User: The target is the ribonuclease P protein component from Gammaproteobacteria: MLTPKNFSFVFDKAIPAVSNHITILARHNELETARLGITVPKKKVKNATDRNTIKRIIRESFRLRRHQLPNVDIIVIAKQGIGQLDNQEMVVQLEKLWRKLTNRCNQSAS

The starting antibody Fv, numbered sequentially along each chain, is: VH: EVQLLESGGGLEQPGGSLRLSCVVSGFDFDISDMNWVRQAPGKGLEWVAIIKFFGGKKYHADSVKGRFTISRDDSKNTLFLQMNNLRAEDTAVYYCTTVVFDPDSDLRNFWGQGTLVTVSS VL: DIVMTQSPLSLPVSPGEPASISCRSTQSLYENRQNYLDWYLQKPGQSPQLLIYLNSFRASGVPDRFSGSGSGTYFTLKISRVEAEDFGVYYCVQSVHNTHTFGQGTKLEIK

Modelled complex:
Amino acid sequence: MLTPKNFSFVFDKAIPAVSNHITILARHNELETARLGITVPKKKVKNATDRNTIKRIIRESFRLRRHQLPNVDIIVIAKQGIGQLDNQEMVVQLEKLWRKLTNRCNQSAS
Amino acid sequence: EVQLLESGGGLEQPGGSLRLSCVVSGFDFDISDMNWVRQAPGKGLEWVAIIKFFGGKKYHADSVKGRFTISRDDSKNTLFLQMNNLRAEDTAVYYCTTVVFDPDSDLRNFWGQGTLVTVSS
Amino acid sequence: DIVMTQSPLSLPVSPGEPASISCRSTQSLYENRQNYLDWYLQKPGQSPQLLIYLNSFRASGVPDRFSGSGSGTYFTLKISRVEAEDFGVYYCVQSVHNTHTFGQGTKLEIK
Repeated sequence: MLTPKNFSFVFDKAIPAVSNHITILARHNELETARLGITVPKKKVKNATDRNTIKRIIRESFRLRRHQLPNVDIIVIAKQGIGQLDNQEMVVQLEKLWRKLTNRCNQSAS
Repeated sequence: EVQLLESGGGLEQPGGSLRLSCVVSGFDFDISDMNWVRQAPGKGLEWVAIIKFFGGKKYHADSVKGRFTISRDDSKNTLFLQMNNLRAEDTAVYYCTTVVFDPDSDLRNFWGQGTLVTVSS
Repeated sequence: DIVMTQSPLSLPVSPGEPASISCRSTQSLYENRQNYLDWYLQKPGQSPQLLIYLNSFRASGVPDRFSGSGSGTYFTLKISRVEAEDFGVYYCVQSVHNTHTFGQGTKLEIK
């Protein structure tokens, strides 16, 4: 899990990978693994139970994909409308975003 | 539709003050770093200041440090530039600008139309 | 304080020909496996528009004839075939630290 300092680190100079309902921001770290932070704003998802469900889905999707991701610190940001997705739709968007993020992080490496 | 609308420019004397505003709509202001960039007549672009969305940290160009202060009011979707102790060399068009996270190419850049500040005696 | 120097300051080009604009910095812009250098175009009478960010990515709506190359302290923007809409002033900008610095601009103009 990312600390507040890690959130600031990523937000300062992130590589974005974006869908209609999810923004992923990533920044190369100096570790040998990816790390995850999640933001589900109350403004975007009012019910606490729904926010916790969204976080759980994101964490599980990350856990299953982690070993295929580059060494980046990642923040997943829920956007307006994410609460209207069912769980399977959310997983599909996340899987596309993990692939897109990986391609973009590899492209920026020189 | 994304809109950035600057206002508050005008004519001022050296040593005077102005406050610029940039009212935005059409994107998530809460997760956007906001910038002021200026362009003197017939000259190139000069970055003036940034305010980060996370933690509200502010950074200013050396040419304006101590005289200008960037700020934001997230409840009103408004960016500000307080300009004190104005000098003739501050004469420029002032733009607010930002990047927005976008599904098509992941990042779009938006600029306002600018507001003219003229500093002369 | 990072100074950004562009070359040339004026570049006459005929449509259909390639163009190359360079940008040099007084300090390395490479950090965390990325080069923190962006390219902007300002067409006459318009606000600037972003072309390339992090020296690698084209912004939304930017055609693939634009590409960035280089690393560290020397960078090049290439246009593989100049089109009529490409004329204007090009700026590089560094953002490797908390403060940003623009180059002085390169005017791409019709030969």

All structures and binding outcomes here are computed predictions, and none comes from an experiment.

What does heavy F101M + heavy P103I do?

Reply: Predicted affinity decreases sharply. In the starting CDR-H3, Phe101 lies against the target's Pro16, Val18, Thr23 and Leu25, and Pro103 against Val18, Ser19 and Asn20. The candidate has no reliably modelled placement, so contacts cannot explain the drop.

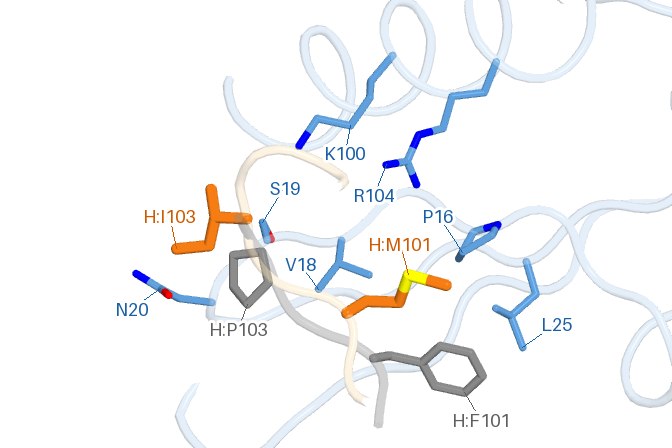
Heavy F101M + heavy P103I near target Pro16, Val18, Ser19, Asn20 and Leu25, with old side chains gray, new ones orange and target residues blue. Here and below, any dashes link polar atoms that lie close in one sampled model; the text goes by what most predictions agree on, which may be fewer bonds.

User: How about heavy F101T + light R33T?

Reply: Predicted affinity decreases. Heavy Thr101 keeps the target's Val18 and Thr23 but misses Pro16 and Leu25. In CDR-L1, Thr33 touches target His28 as arginine did, while light Asn32 loses its hydrogen bond to Arg27. Either edit could be responsible.

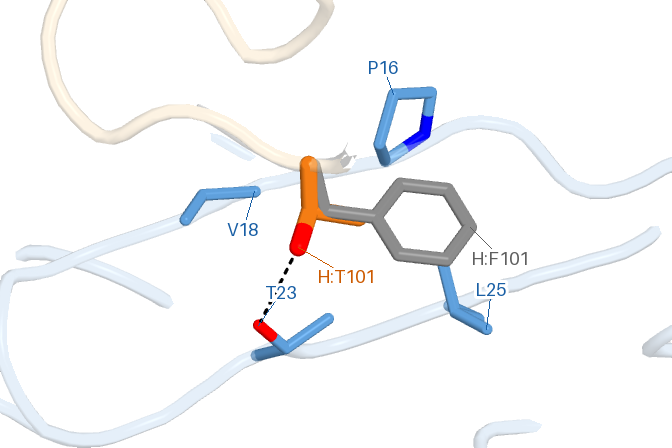
Heavy F101T with target Pro16, Val18, Thr23 and Leu25.

User: And heavy P103N + heavy L107G?

Reply: There is a large decrease in predicted affinity. Heavy Asn103 only grazes the target's Val18, Ser19 and Asn20, and Gly107 gives up leucine's contact with Pro16. Heavy Phe101 also slips off Thr23 and Leu25. Removing a proline and adding a glycine may leave CDR-H3 too flexible.

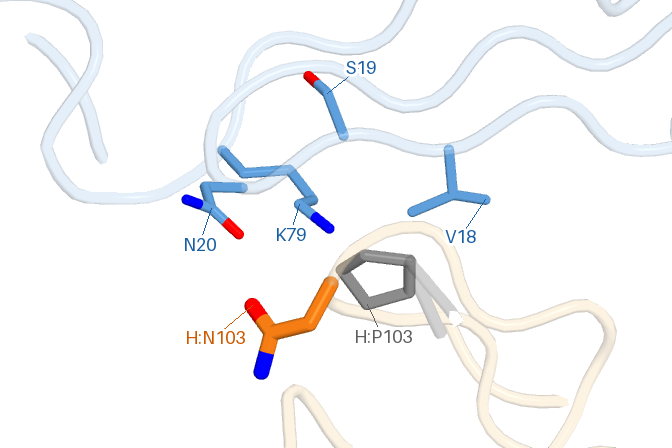
Heavy P103N with target Val18, Ser19 and Asn20.

User: What happens with heavy D30W + light Y53I?

Reply: This candidate decreases predicted affinity. In CDR-H1, Trp30 trades a salt bridge with target Lys43 for packing against Pro41, Lys44, Ile77 and Lys79. Light framework Tyr53 touched target Pro16 and hydrogen-bonded to Arg104, and isoleucine does neither. The added bulk apparently fails to repay the lost polar bonds.

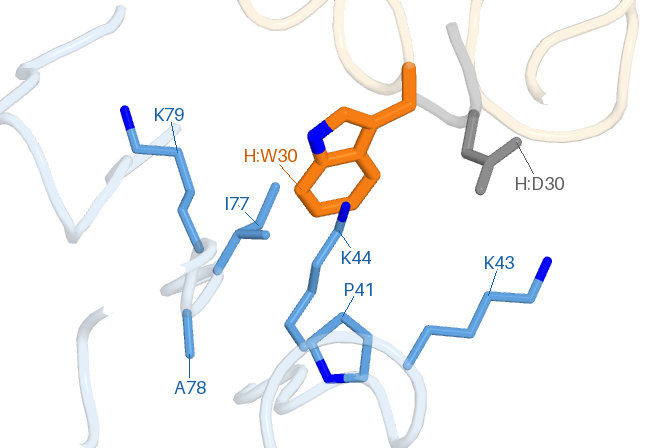
Heavy D30W among target Pro41, Lys43, Lys44, Ile77 and Lys79.

User: What about light Q34R + light F57N?

Reply: Predicted affinity decreases against the starting design. Light Arg34 keeps the target's Ile15 but loses Ser108. In CDR-L2, Phe57 rested on the helix bearing target Arg104, Gln107 and Ser108, where the small, polar asparagine finds no lasting contact. Heavy Asp106 also loses its hydrogen bond to the target's Val18 backbone.

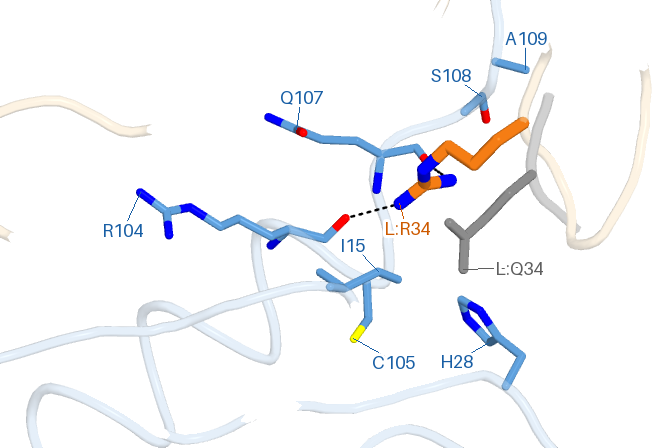
Light Q34R with target Ile15, His28 and Ser108.

User: How does light Y36N + light F57H fare?

Reply: Predicted affinity decreases substantially. Light Asn36 still touches target Lys13, and His57 keeps phenylalanine's helix partners, so the edited residues' contacts explain little. Elsewhere, light Asn32 and Tyr53 lose hydrogen bonds to target Arg27 and Arg104, respectively, which may contribute.

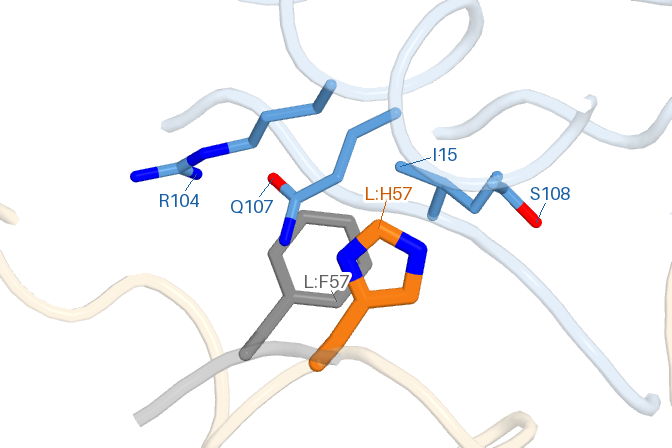
Light F57H with target Ile15, Arg104, Gln107 and Ser108.

User: And heavy D33E + heavy D106Y?

Reply: The pair brings a steep decrease in predicted affinity. Heavy position 33 hardly reaches target Phe11 with either acid. Heavy Asp106, however, formed salt bridges with the target's Lys100 and Arg104, hydrogen-bonded to the Val18 backbone and packed against Pro16 and Ala17. Bulky, uncharged tyrosine keeps none of this, making it the likelier cause.

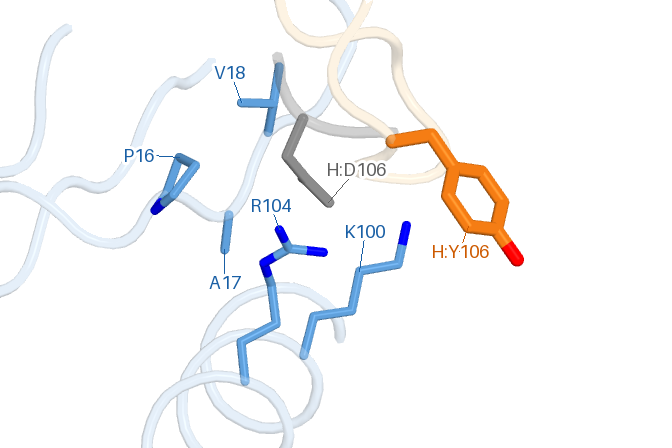
Heavy D106Y with target Pro16, Ala17, Val18, Lys100 and Arg104.

User: What does heavy D106E + light Q34D give?

Reply: A decrease in predicted affinity. Heavy Glu106 retains the target's Val18 hydrogen bond and Lys100 salt bridge, but loses the Arg104 salt bridge and the packing on Pro16 and Ala17. The longer acid may fit less neatly. Light Asp34 exchanges packing on target Ile15 and Ser108 for hydrogen bonds to His28 and Ser108, so it could also matter.

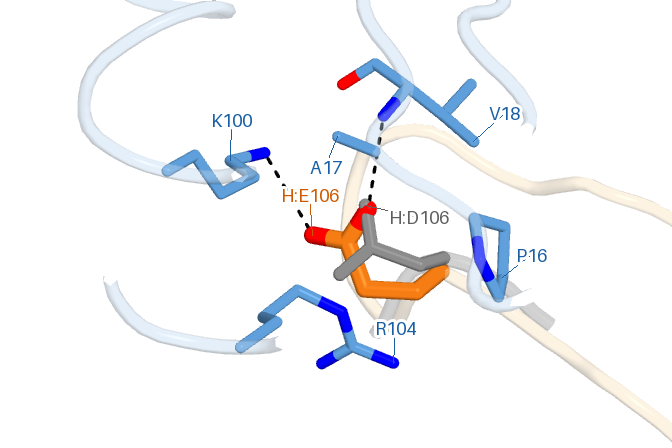
Heavy D106E with target Pro16, Ala17, Val18, Lys100 and Arg104.

User: How about heavy F101P + light N32Y?

Reply: Predicted affinity increases, and this becomes the best design so far. Heavy Pro101 keeps only target Thr23 among phenylalanine's partners. Light Tyr32 replaces hydrogen bonds to target Arg27 and the His28 backbone with packing against Phe9 and Glu30. Arg27 loses its salt bridge with light Glu31 and hydrogen-bonds to light Tyr36 instead. Proline may stiffen CDR-H3 while the aromatic ring covers new surface, but their shares cannot be separated.

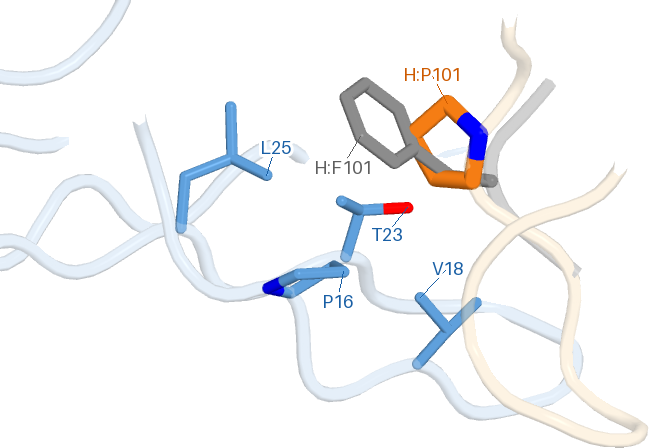
Heavy F101P with target Pro16, Val18, Thr23 and Leu25.

User: On that design, what does heavy L107V + light Y36N do?

Reply: It increases predicted affinity, so both edits join the best design so far. The smaller residues touch less: heavy Val107 only brushes target Pro16, and light Asn36 skims Lys13 and drops the Arg27 bond. However, light Asp38 gains a salt bridge with target Lys13, light Gln34 bonds to that lysine's backbone, and the backbone of light Arg33 bonds to target Ser108. Removing the ring may let Lys13 settle among polar partners. Y36N also appeared in a sharply losing candidate, so its effect may depend on the accompanying residues.

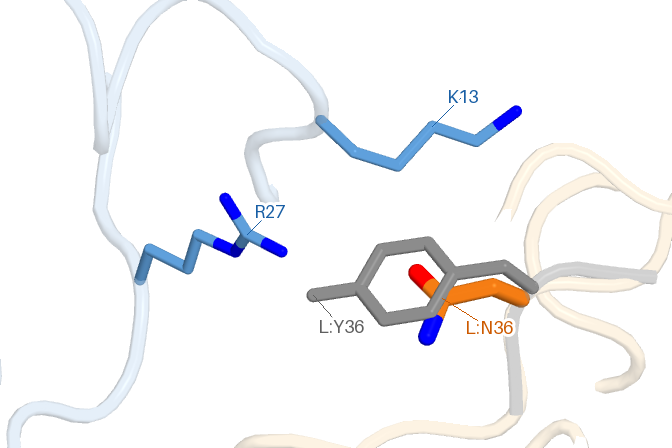
Light Y36N with target Lys13 and Arg27.

User: And heavy F54Y + light S56F?

Reply: Predicted affinity is essentially unchanged, and neither edit is kept. In CDR-H2, Tyr54 covers the target's Pro4, Phe7, Ser8 and Phe11 just as phenylalanine does. Light Phe56 packs against target Gln107 in place of a backbone hydrogen bond, while light Phe57 loses its contact there, possibly an even exchange.

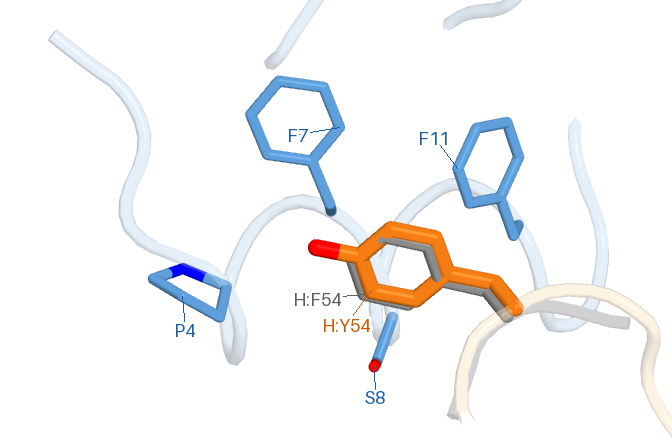
Heavy F54Y with target Pro4, Phe7, Ser8 and Phe11.

User: What happens with heavy D28E + heavy F53R?

Reply: Relative to the best design so far, predicted affinity decreases. Heavy Glu28 keeps the salt bridge to target Lys44 and also reaches Lys79 and the Gln80 backbone, while heavy Asp30 switches from Lys43 to Lys44. Heavy Arg53 still touches target Phe11, but neighboring Phe54 loses Phe7 and Ser8. A charge may sit poorly in this aromatic cluster.

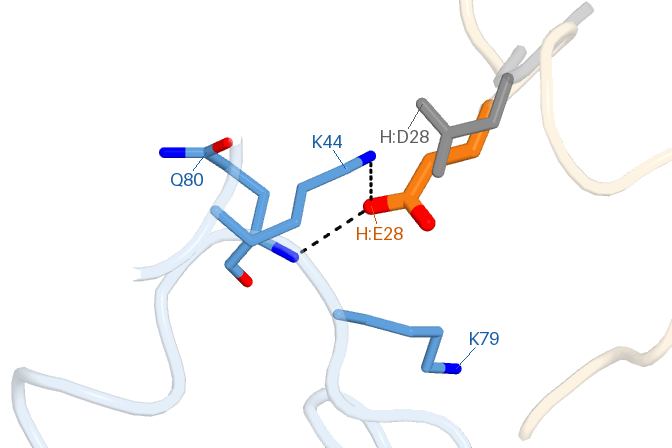
Heavy D28E with target Lys44, Lys79 and Gln80.

User: What about heavy D28M + light Y53R?

Reply: Predicted affinity decreases by a wide margin. Neutral heavy Met28 forfeits the salt bridge to target Lys44. Light Tyr53, which in this background packs against target Lys13 and hydrogen-bonds to the Ala14 backbone, gives way to a positive charge beside that lysine. Lost attraction and added repulsion probably combine, and heavy Asp106 also loses its hold on Pro16 and Val18.

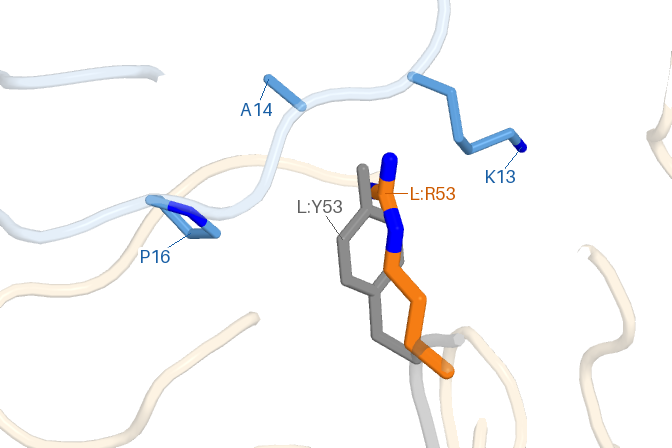
Light Y53R with target Lys13, Ala14 and Pro16.

User: And heavy D106E + light R33H?

Reply: This pair decreases predicted affinity. Light His33 preserves arginine's contacts with the target's His28, Ser108 and Ala109. Heavy Glu106 again loses the Arg104 salt bridge and the Pro16 packing. That repetition points toward the glutamate, although it is never tried alone.

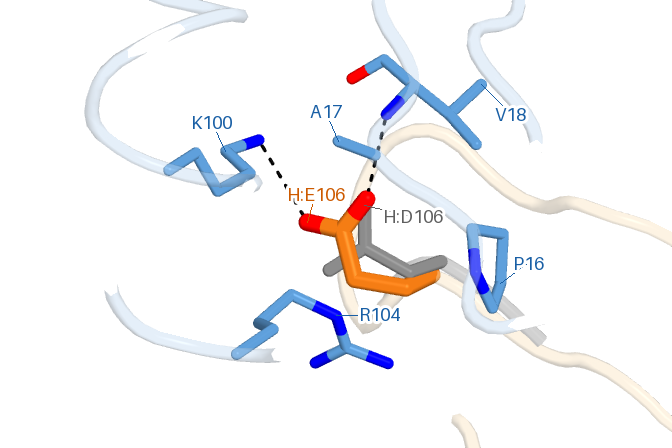
Heavy D106E with target Pro16, Val18, Lys100 and Arg104.

User: Which design is best overall, and what does this target want?

Reply: The best carries heavy F101P + heavy L107V + light N32Y + light Y36N. It shows a large increase in predicted affinity over the start, with a confidently modelled interface.

Its sequence is: VH: EVQLLESGGGLEQPGGSLRLSCVVSGFDFDISDMNWVRQAPGKGLEWVAIIKFFGGKKYHADSVKGRFTISRDDSKNTLFLQMNNLRAEDTAVYYCTTVVPDPDSDVRNFWGQGTLVTVSS VL: DIVMTQSPLSLPVSPGEPASISCRSTQSLYEYRQNNLDWYLQKPGQSPQLLIYLNSFRASGVPDRFSGSGSGTYFTLKISRVEAEDFGVYYCVQSVHNTHTFGQGTKLEIK

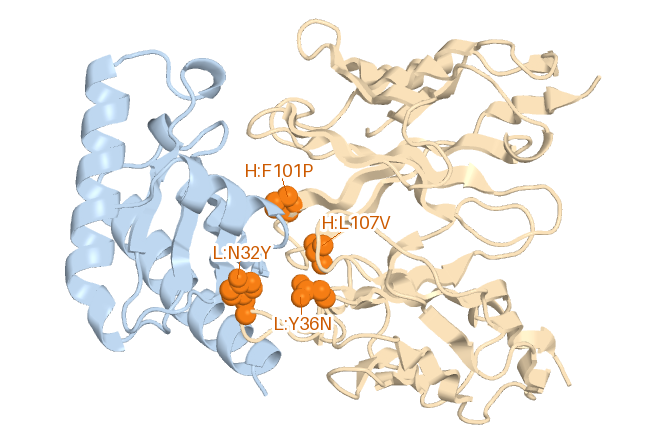
The whole final complex, with the target pale blue, the binder pale orange and side chains that differ from the start as orange spheres.

Because the edits come in pairs, individual preferences are inferences. The predictions favor acids facing the target's positive charges: heavy Asp28 at Lys44, heavy Asp30 at Lys43, light Asp38 at Lys13, and especially heavy Asp106, whose short side chain engages Lys100 and Arg104 beside the Val18 backbone.

They also favor rings on the target's packing surfaces: heavy Phe53 and either phenylalanine or tyrosine at heavy 54 near Phe11, light Tyr32 at Phe9, light Tyr53 at Lys13, and light Phe57 along the Arg104 helix. Prolines at heavy 101 and 103 appear to suit the stretch from Val18 to Thr23, and smaller residues can serve at heavy 107 and light 36.

The predictions argue against neutralizing the heavy-chain acids, lengthening heavy Asp106, loosening CDR-H3, or placing positive charge beside the target's Lys13 or Phe11.